# Reading an acidic site: a nanobody against an archaeal roadblock-domain protein

One glutamate near the start of the target chain anchors this site. It carries a negative charge, has greasy isoleucines for neighbours, and draws in several loops of the starting binder. The target is a Roadblock/LAMTOR2 domain-containing protein from Candidatus Lokiarchaeota, and the binder is a nanobody. Nobody has measured binding here: structures and outcomes alike come from a structure prediction model.

Target sequence: MDIEQLIPEFNAFQQEFPDFDLFIILASDGEVLYSSNPEKVNPEETRSLMHAWLKRESACMFGQKRYPILSWEPLQFAARNVKGKDALVGTITQSSYYLLAHLKAGAELAPAIGAIQLNRKFWKLI

Starting nanobody: QVQLQESGGGLVQAGGSLRLSCATSTHLSSRYIMAWFRQAPGKEREFVAVLFLSSGVTDYANSVKNRFTISRDNAKNTVYLQMNSLKPEDTAVYYCAAGTRKTKIHYPDRYDNWGQGTQVTVSS

In silico complex, binder last:
């Protein structure tokens, strides 16, 4: 994983899909390896989130908000905050990292489509 | 080994600008990354900006994006932090750091070399 090369790729991806406002690369144990906004990321929450994803729990916490999980698929994680109508999406990458992203409230992208776009772009890069 | 010396801190009114300088004791090869961190009283040292010397790629904490710019002058062995549109929340001791590990770059433990810090105080 080469963060130096990934930073411009995240910027270009966000320009193409402006509904995304946060990208996080996680190890399988939830350790934060990179975030596009480190101020928004709580490492205890990301550790619990990876546990919820891998163990198929009903919801996860992020940014002190609750996100019921809609899909636990390795290639297509999706969770949505019902109140705020924002979402978390994610995908495993070729090197077995976990890419997590946040979709703003009112996003045009459905969470499942957002996860697919992340996978298509970053599968080989991460 | 590599010695870093910050300068350019001071007192400034909100909305103002400052440029911090970080002089390096020697020319740093392209394998280095250079970063700025800051620490407000009672808080942990937090990431501000990073510059990859190999590519010129930069990254910023979201709270300073579009206001702060990290840059380098190779002729002077100096890295800068241009700080515009300063807010009282930017009040902190600012530290220059250098390291060669390019993972988890927002974490202070990735950086082997640190300056002593320079105080920036933004009055309302």

Residues are numbered sequentially along each chain. The glutamate is the target's E4, in a helix with I3 and I7. Nearby lie two more acids, E31 and E39, and the strand residues L33 and Y34. In the starting model the binder's CDR2 covers the helix, while CDR3 reaches both E4 and the strand.

Each design below changes the parent, meaning the best design so far. Try to guess each outcome from the change and the old contacts before reading on.

## 1. S55->K

S55 sits in the binder's CDR2, against the target's E4. It hydrogen-bonds E4 through both its backbone and its side chain.

If S55->K is made, the binder is predicted to bind the target better, so K55 joins the parent. K55 keeps the backbone hydrogen bond and the close packing, but not the side-chain bond. The likely reason is charge: lysine is positive and E4 negative, although the model shows no formal salt bridge.

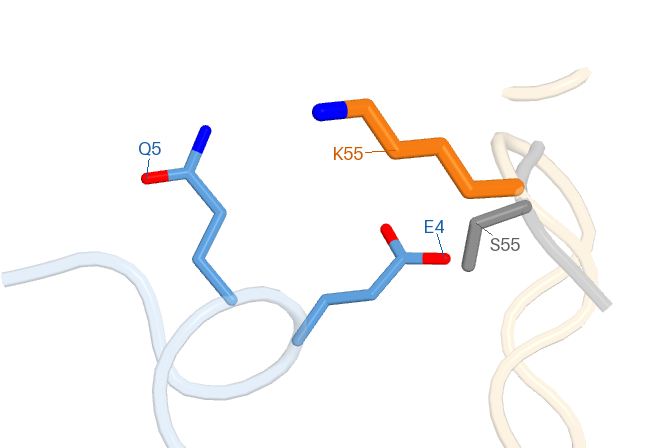
S55->K beside the target's E4 and Q5, with the old side chain in gray, the new one in orange and target residues in blue. Each close-up shows one of several predicted models, with close polar atoms joined by dashes; the text follows the consensus of the predictions, so the two can differ.

## 2. F52->H + K104->R

F52, in CDR2, rests on the target's I3, E4 and I7. K104, in CDR3, forms a salt bridge with E31, lies against L33 and shares a backbone-to-backbone hydrogen bond with it.

In terms of binding the target, F52->H + K104->R presumably makes the binder far inferior to the parent, which stays as it was. Neither new side chain is placed reliably. Histidine is more polar than phenylalanine and may suit the isoleucines less, but the pair can't be separated.

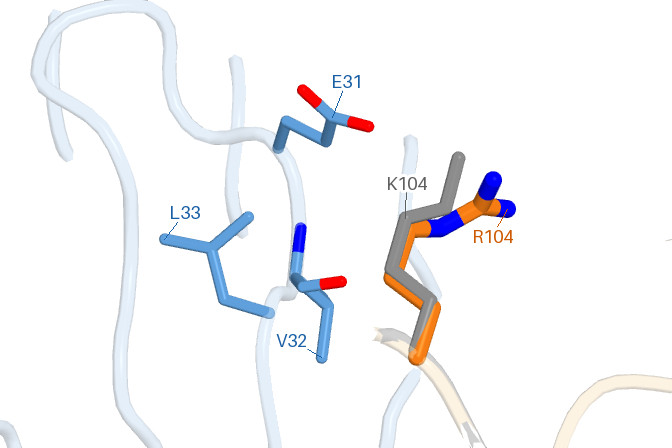
K104->R near the target's E31, V32 and L33.

## 3. T103->S + I105->F

Both residues are in CDR3, and both touch the target only lightly: T103 at L33, I105 at I3 and Y34.

The T103->S + I105->F variant is scored against the parent, and its predicted binding is judged worse. The parent is kept. F105 now covers I3, I7 and Y34, while S103 holds nothing consistently. Elsewhere, K104 loses its backbone bond to L33 and S63 its hydrogen bond to E39. Perhaps the larger ring gains surface at its neighbours' expense, but either change could be to blame.

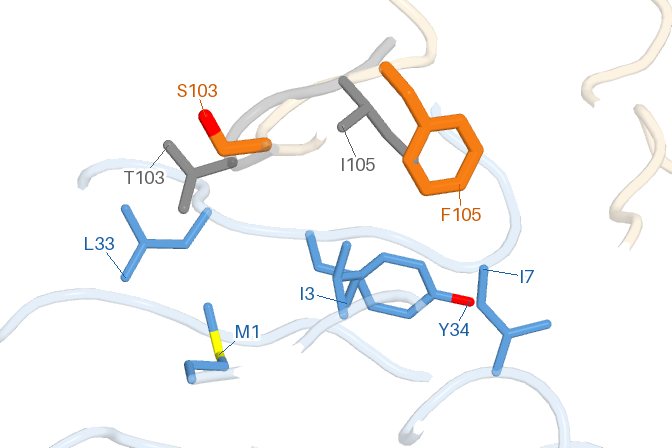
I105->F and T103->S near the target's M1, I3, I7, L33 and Y34.

## 4. K102->R + K104->A

K102, in CDR3, only grazes the target's I3. K104 still has its salt bridge with E31 and its packing and backbone bond at L33.

If K102->R + K104->A is made, the binder is predicted to bind the target better, and both changes are carried forward. R102 forms a salt bridge with E4. A104 gives up the one with E31 but keeps the backbone bond to L33. Nearby, Y107 now meets V32 and P43. The new charge pair at E4 may help, though the gain belongs to the two changes together.

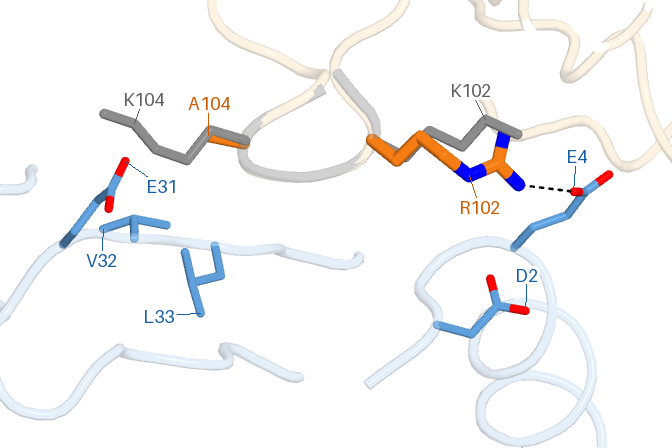
K104->A and K102->R near the target's D2, E4, E31, V32 and L33.

## 5. R102->Y

R102 is the CDR3 residue now in a salt bridge with the target's E4.

In terms of binding the target, R102->Y presumably makes the binder far inferior to the parent, so R102 stays. Y102 makes only slight contact with I3 and E4, and S54 loses its own hydrogen bond to E4. Tyrosine has no positive charge to offer the glutamate, which probably matters here.

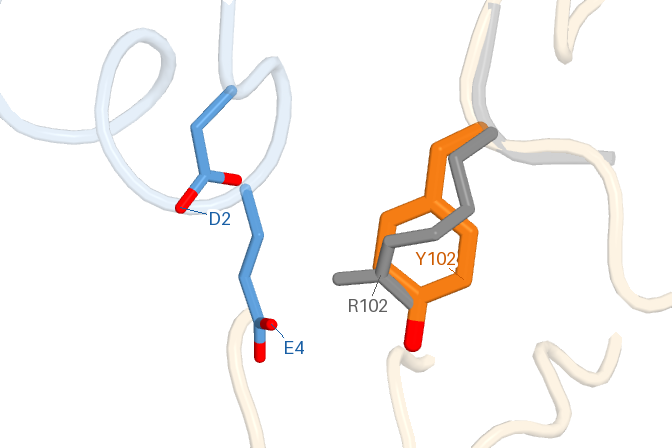
R102->Y near the target's D2 and E4.

## 6. D59->Q + A104->V

D59, in CDR2, leans on the target's I7 and hydrogen-bonds Y34. A104, in CDR3, holds L33 through its backbone.

The D59->Q + A104->V variant is scored against the parent, and its predicted binding is judged worse. Neither change is kept. Yet Q59 reaches Y34 and hydrogen-bonds the backbone of S35 and S36, while V104 keeps its backbone bond and adds packing on L33. The contacts don't explain this result.

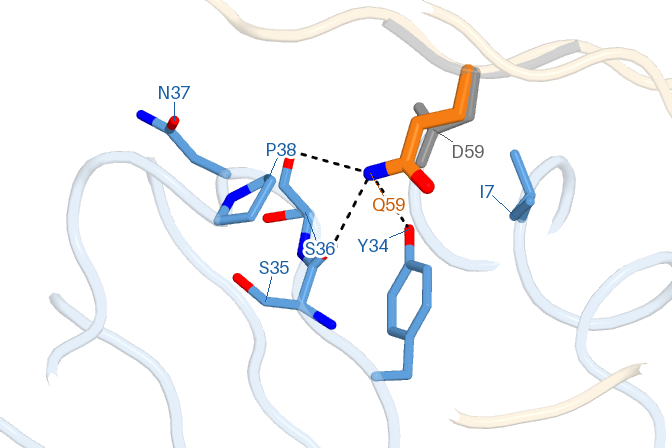
D59->Q near the target's I7, Y34, S35, S36, N37 and P38.

## 7. T103->N

T103, in CDR3, lightly brushes the target's M1, I3 and L33.

If T103->N is made, the binder is predicted to bind the target better, and N103 enters the parent. Its side chain hydrogen-bonds the backbone of M1 and it settles against L33. Next door, R102 gains contact with D2 and a backbone-to-backbone bond with I3, though D59 loses its bond to Y34. Asparagine's polar amide probably suits the exposed backbone at M1.

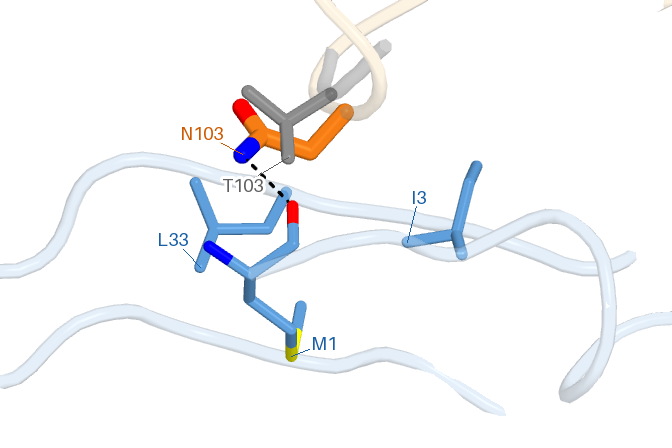
T103->N near the target's M1, I3 and L33.

## 8. A104->G

A104 still offers the target's L33 a backbone-to-backbone hydrogen bond and little else.

In terms of binding the target, A104->G presumably makes the binder far inferior to the parent, which is retained. G104 keeps that very bond, but R102 loses D2 and its backbone bond to I3, and N103 loses M1. Glycine is more flexible than alanine, so the loop may be less well held.

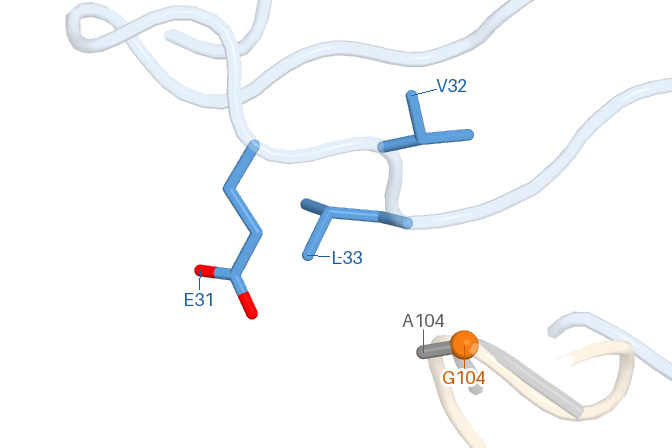
A104->G near the target's E31, V32 and L33.

## 9. F52->Y

F52 covers the target's I3, E4 and I7 from CDR2. The change adds a single hydroxyl.

The F52->Y variant is scored against the parent, and its predicted binding is judged far worse. F52 remains. Y52 touches only E4, and I105 loses I3 as well. A polar hydroxyl is probably unwelcome beside the isoleucines.

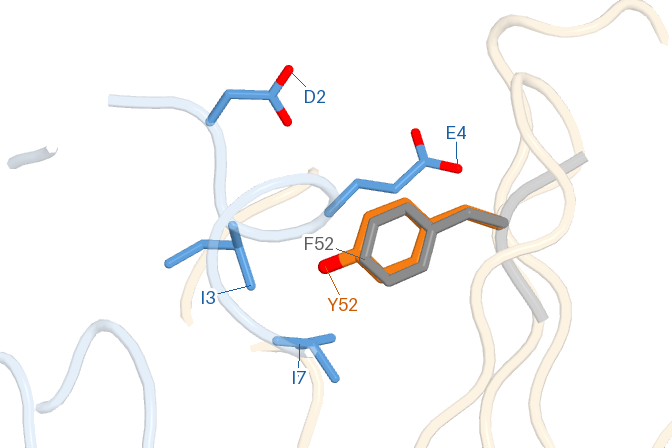
F52->Y near the target's D2, I3, E4 and I7.

## 10. A104->E

A104 has its backbone bond to the target's L33, close to the acidic E31.

If A104->E is made, the binder is predicted to bind the target far worse, so A104 stays. E104 places a negative charge near E31, and the backbone bond to L33 disappears. F52 also loses I3, and R102 loses D2. Repulsion between like charges is the likely reason.

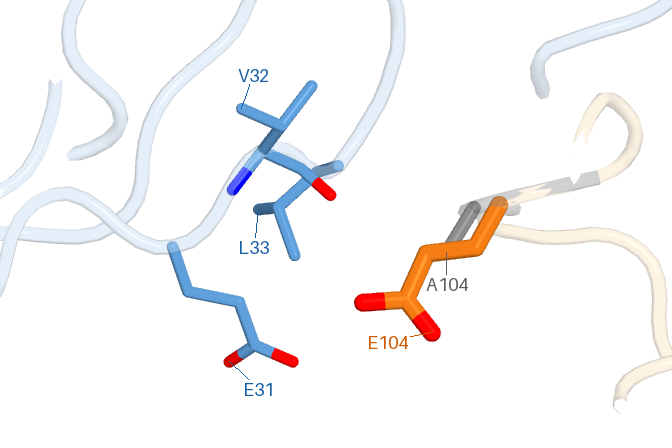
A104->E near the target's E31, V32 and L33.

## 11. F52->P + S54->R

Both residues are in CDR2: F52 on the target's I3, E4 and I7, S54 hydrogen-bonded to E4.

In terms of binding the target, F52->P + S54->R presumably makes the binder far inferior to the parent, which is unchanged. Neither new residue has a dependable position. Losing the aromatic ring may contribute, but this design can't say how much is due to R54.

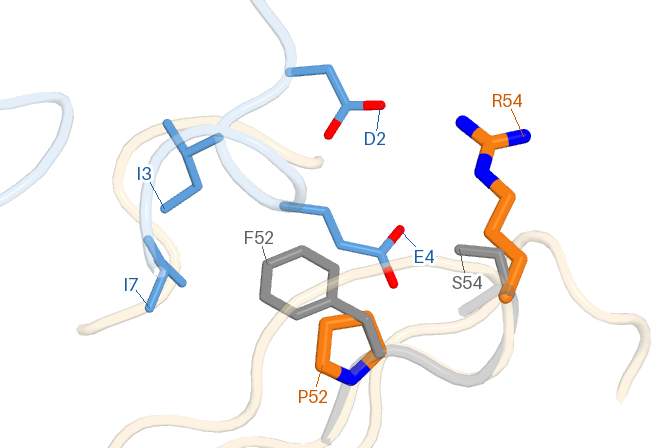
F52->P and S54->R laid onto the parent's pose, near the target's D2, I3, E4 and I7.

## 12. T58->S

T58, in CDR2, makes marginal contact with the target's I7. The change removes one methyl group.

The T58->S variant is scored against the parent, and its predicted binding is judged worse. T58 is kept. S58 makes the same marginal contact, so the interface offers no explanation.

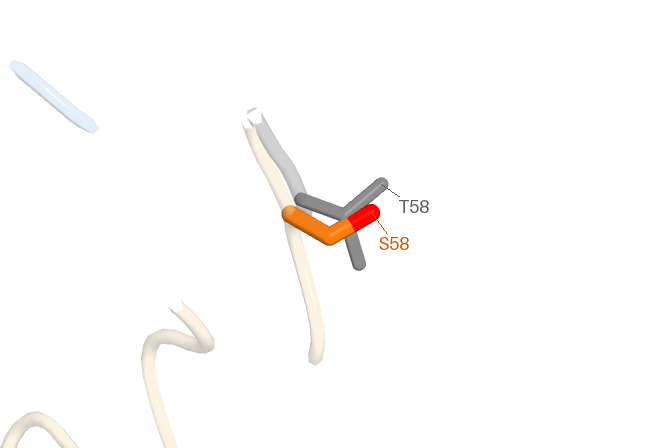
T58->S, with no target residue close enough to be drawn.

## 13. K55->T

K55, from the first design, holds the target's E4 by its backbone and by packing.

If K55->T is made, the binder is predicted to bind the target far worse, and K55 stays. T55 swaps the backbone bond for a side-chain one to E4. Farther off, F52 loses I3, R102 loses D2 and N103 loses M1. As with serine here, the positive charge near E4 is missing, which is the probable cause.

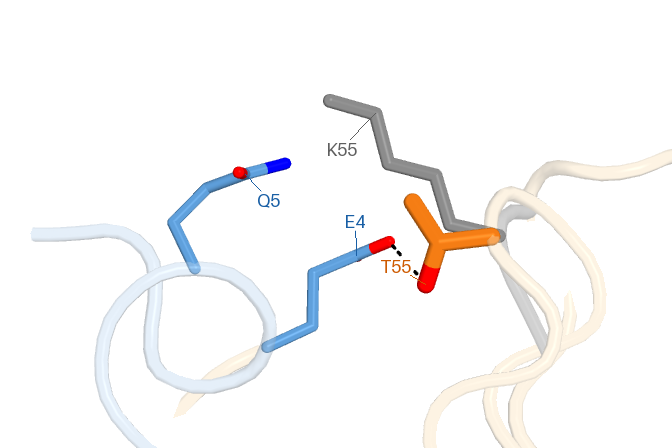
K55->T near the target's E4 and Q5.

## 14. R110->N

R110, late in CDR3, forms a salt bridge with the target's E31.

In terms of binding the target, R110->N presumably makes the binder far inferior to the parent, so R110 stays. N110 has no lasting contact, and the bonds from R102 to I3 and N103 to M1 vanish too. Asparagine is shorter and uncharged, so it probably can't replace arginine opposite E31.

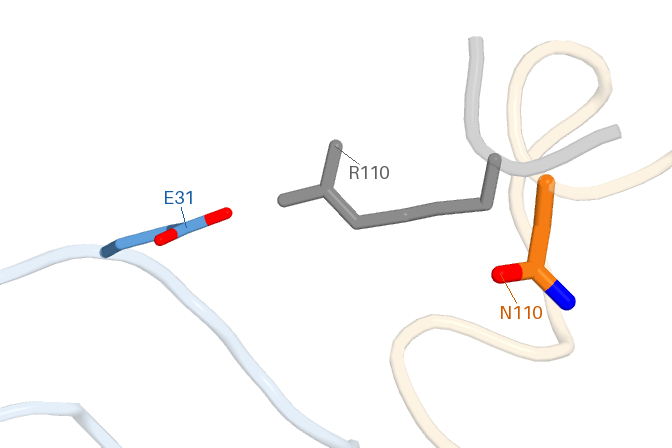
R110->N near the target's E31.

## 15. G56->P

G56, in CDR2, just meets the target's E4.

The G56->P variant is scored against the parent, and its predicted binding is judged far worse. G56 stays. P56 can't be placed with confidence. Proline is much more rigid than glycine and may not fit the loop's shape.

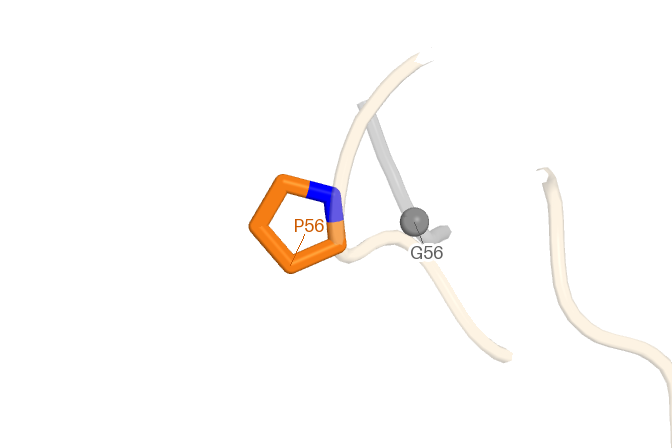
G56->P, with no target residue close enough to be drawn.

## 16. F52->S

F52 is again the residue changed, with its contacts to the target's I3, E4 and I7.

If F52->S is made, the binder is predicted to bind the target far worse, and the parent stands. The position of S52 is uncertain. Serine is small and polar, so it probably leaves the isoleucines uncovered.

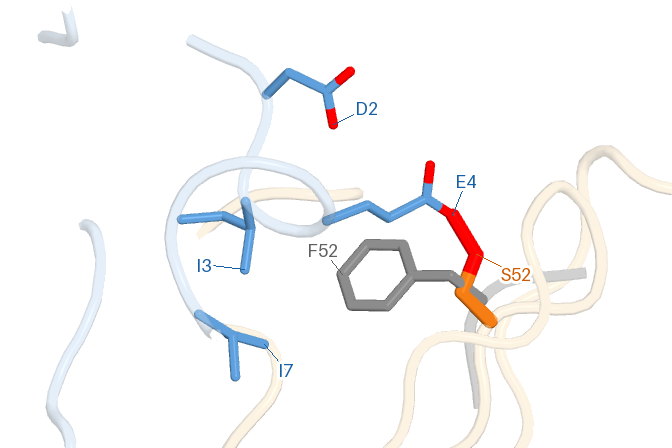
F52->S near the target's D2, I3, E4 and I7.

## 17. G56->R

G56 has its slight contact with the target's E4. This change brings a long, positive side chain.

In terms of binding the target, G56->R presumably makes the binder far inferior to the parent, which is kept. R56 touches E4 no more firmly than glycine did. Its bulk may disturb the loop, and its charge finds no partner in the model.

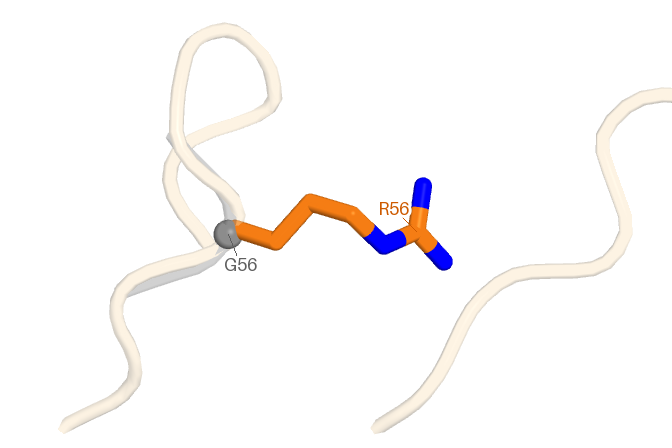
G56->R, with no target residue close enough to be drawn.

## 18. F52->G

F52 still covers the target's I3, E4 and I7. Glycine removes the side chain altogether.

The F52->G variant is scored against the parent, and its predicted binding is judged far worse. F52 stays. G52 has no trustworthy placement, and with no side chain it can't cover the isoleucines, a likely reason for the loss.

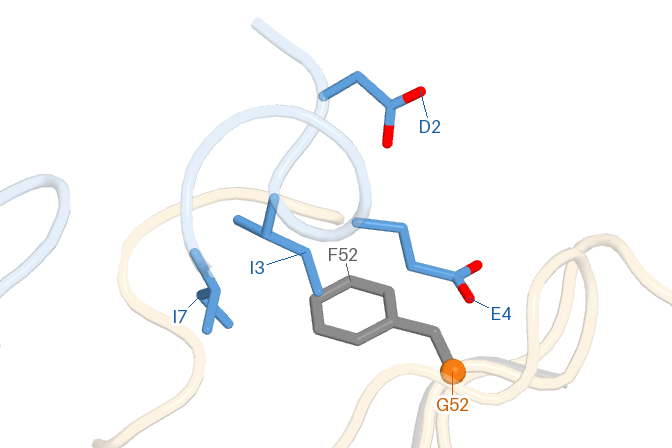
F52->G near the target's D2, I3, E4 and I7.

## The best design

The overall best is the parent from design 7, carrying S55->K, K102->R, K104->A and T103->N. It is predicted to bind far better than the starting nanobody.

Best nanobody: QVQLQESGGGLVQAGGSLRLSCATSTHLSSRYIMAWFRQAPGKEREFVAVLFLSKGVTDYANSVKNRFTISRDNAKNTVYLQMNSLKPEDTAVYYCAAGTRRNAIHYPDRYDNWGQGTQVTVSS

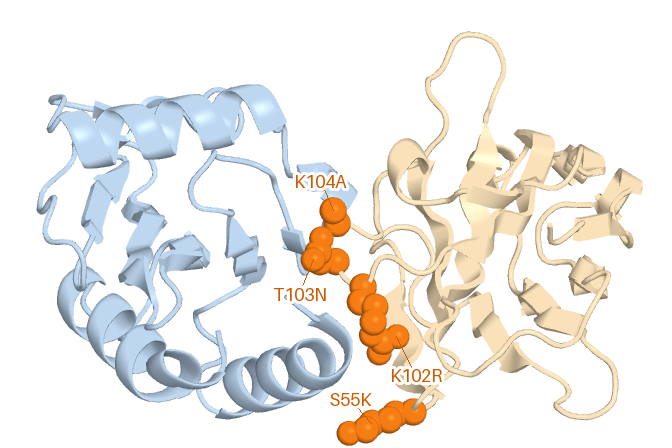
The whole final complex, with the target in pale blue, the binder in pale orange and the side chains that differ from the start as orange spheres.

## What this target wants from a binder

The predictions favor positive charge where the target is acidic, but only at certain positions. K55 beside E4 outranks serine and threonine. R102, paired with E4, outranks tyrosine; its advantage over lysine was seen only alongside K104->A. R110 should stay opposite E31. G56->R shows that a positive charge merely near E4 is not enough.

Position 52 calls for phenylalanine over I3 and I7. Tyrosine, serine and glycine each fare far worse alone, as do histidine and proline in pairs.

Position 104 favors small, nonpolar alanine, with its backbone bonded to L33. Glycine and glutamate are to be avoided; valine was tried only with D59->Q, so its verdict is open. At 103, asparagine is favored over threonine for its bond to the M1 backbone, while serine was tested only with I105->F.

In CDR2, the predictions favor keeping G56 and T58, the latter for no visible reason. Finally, new contacts are not proof of progress: designs 3 and 6 both gain some and still rank worse.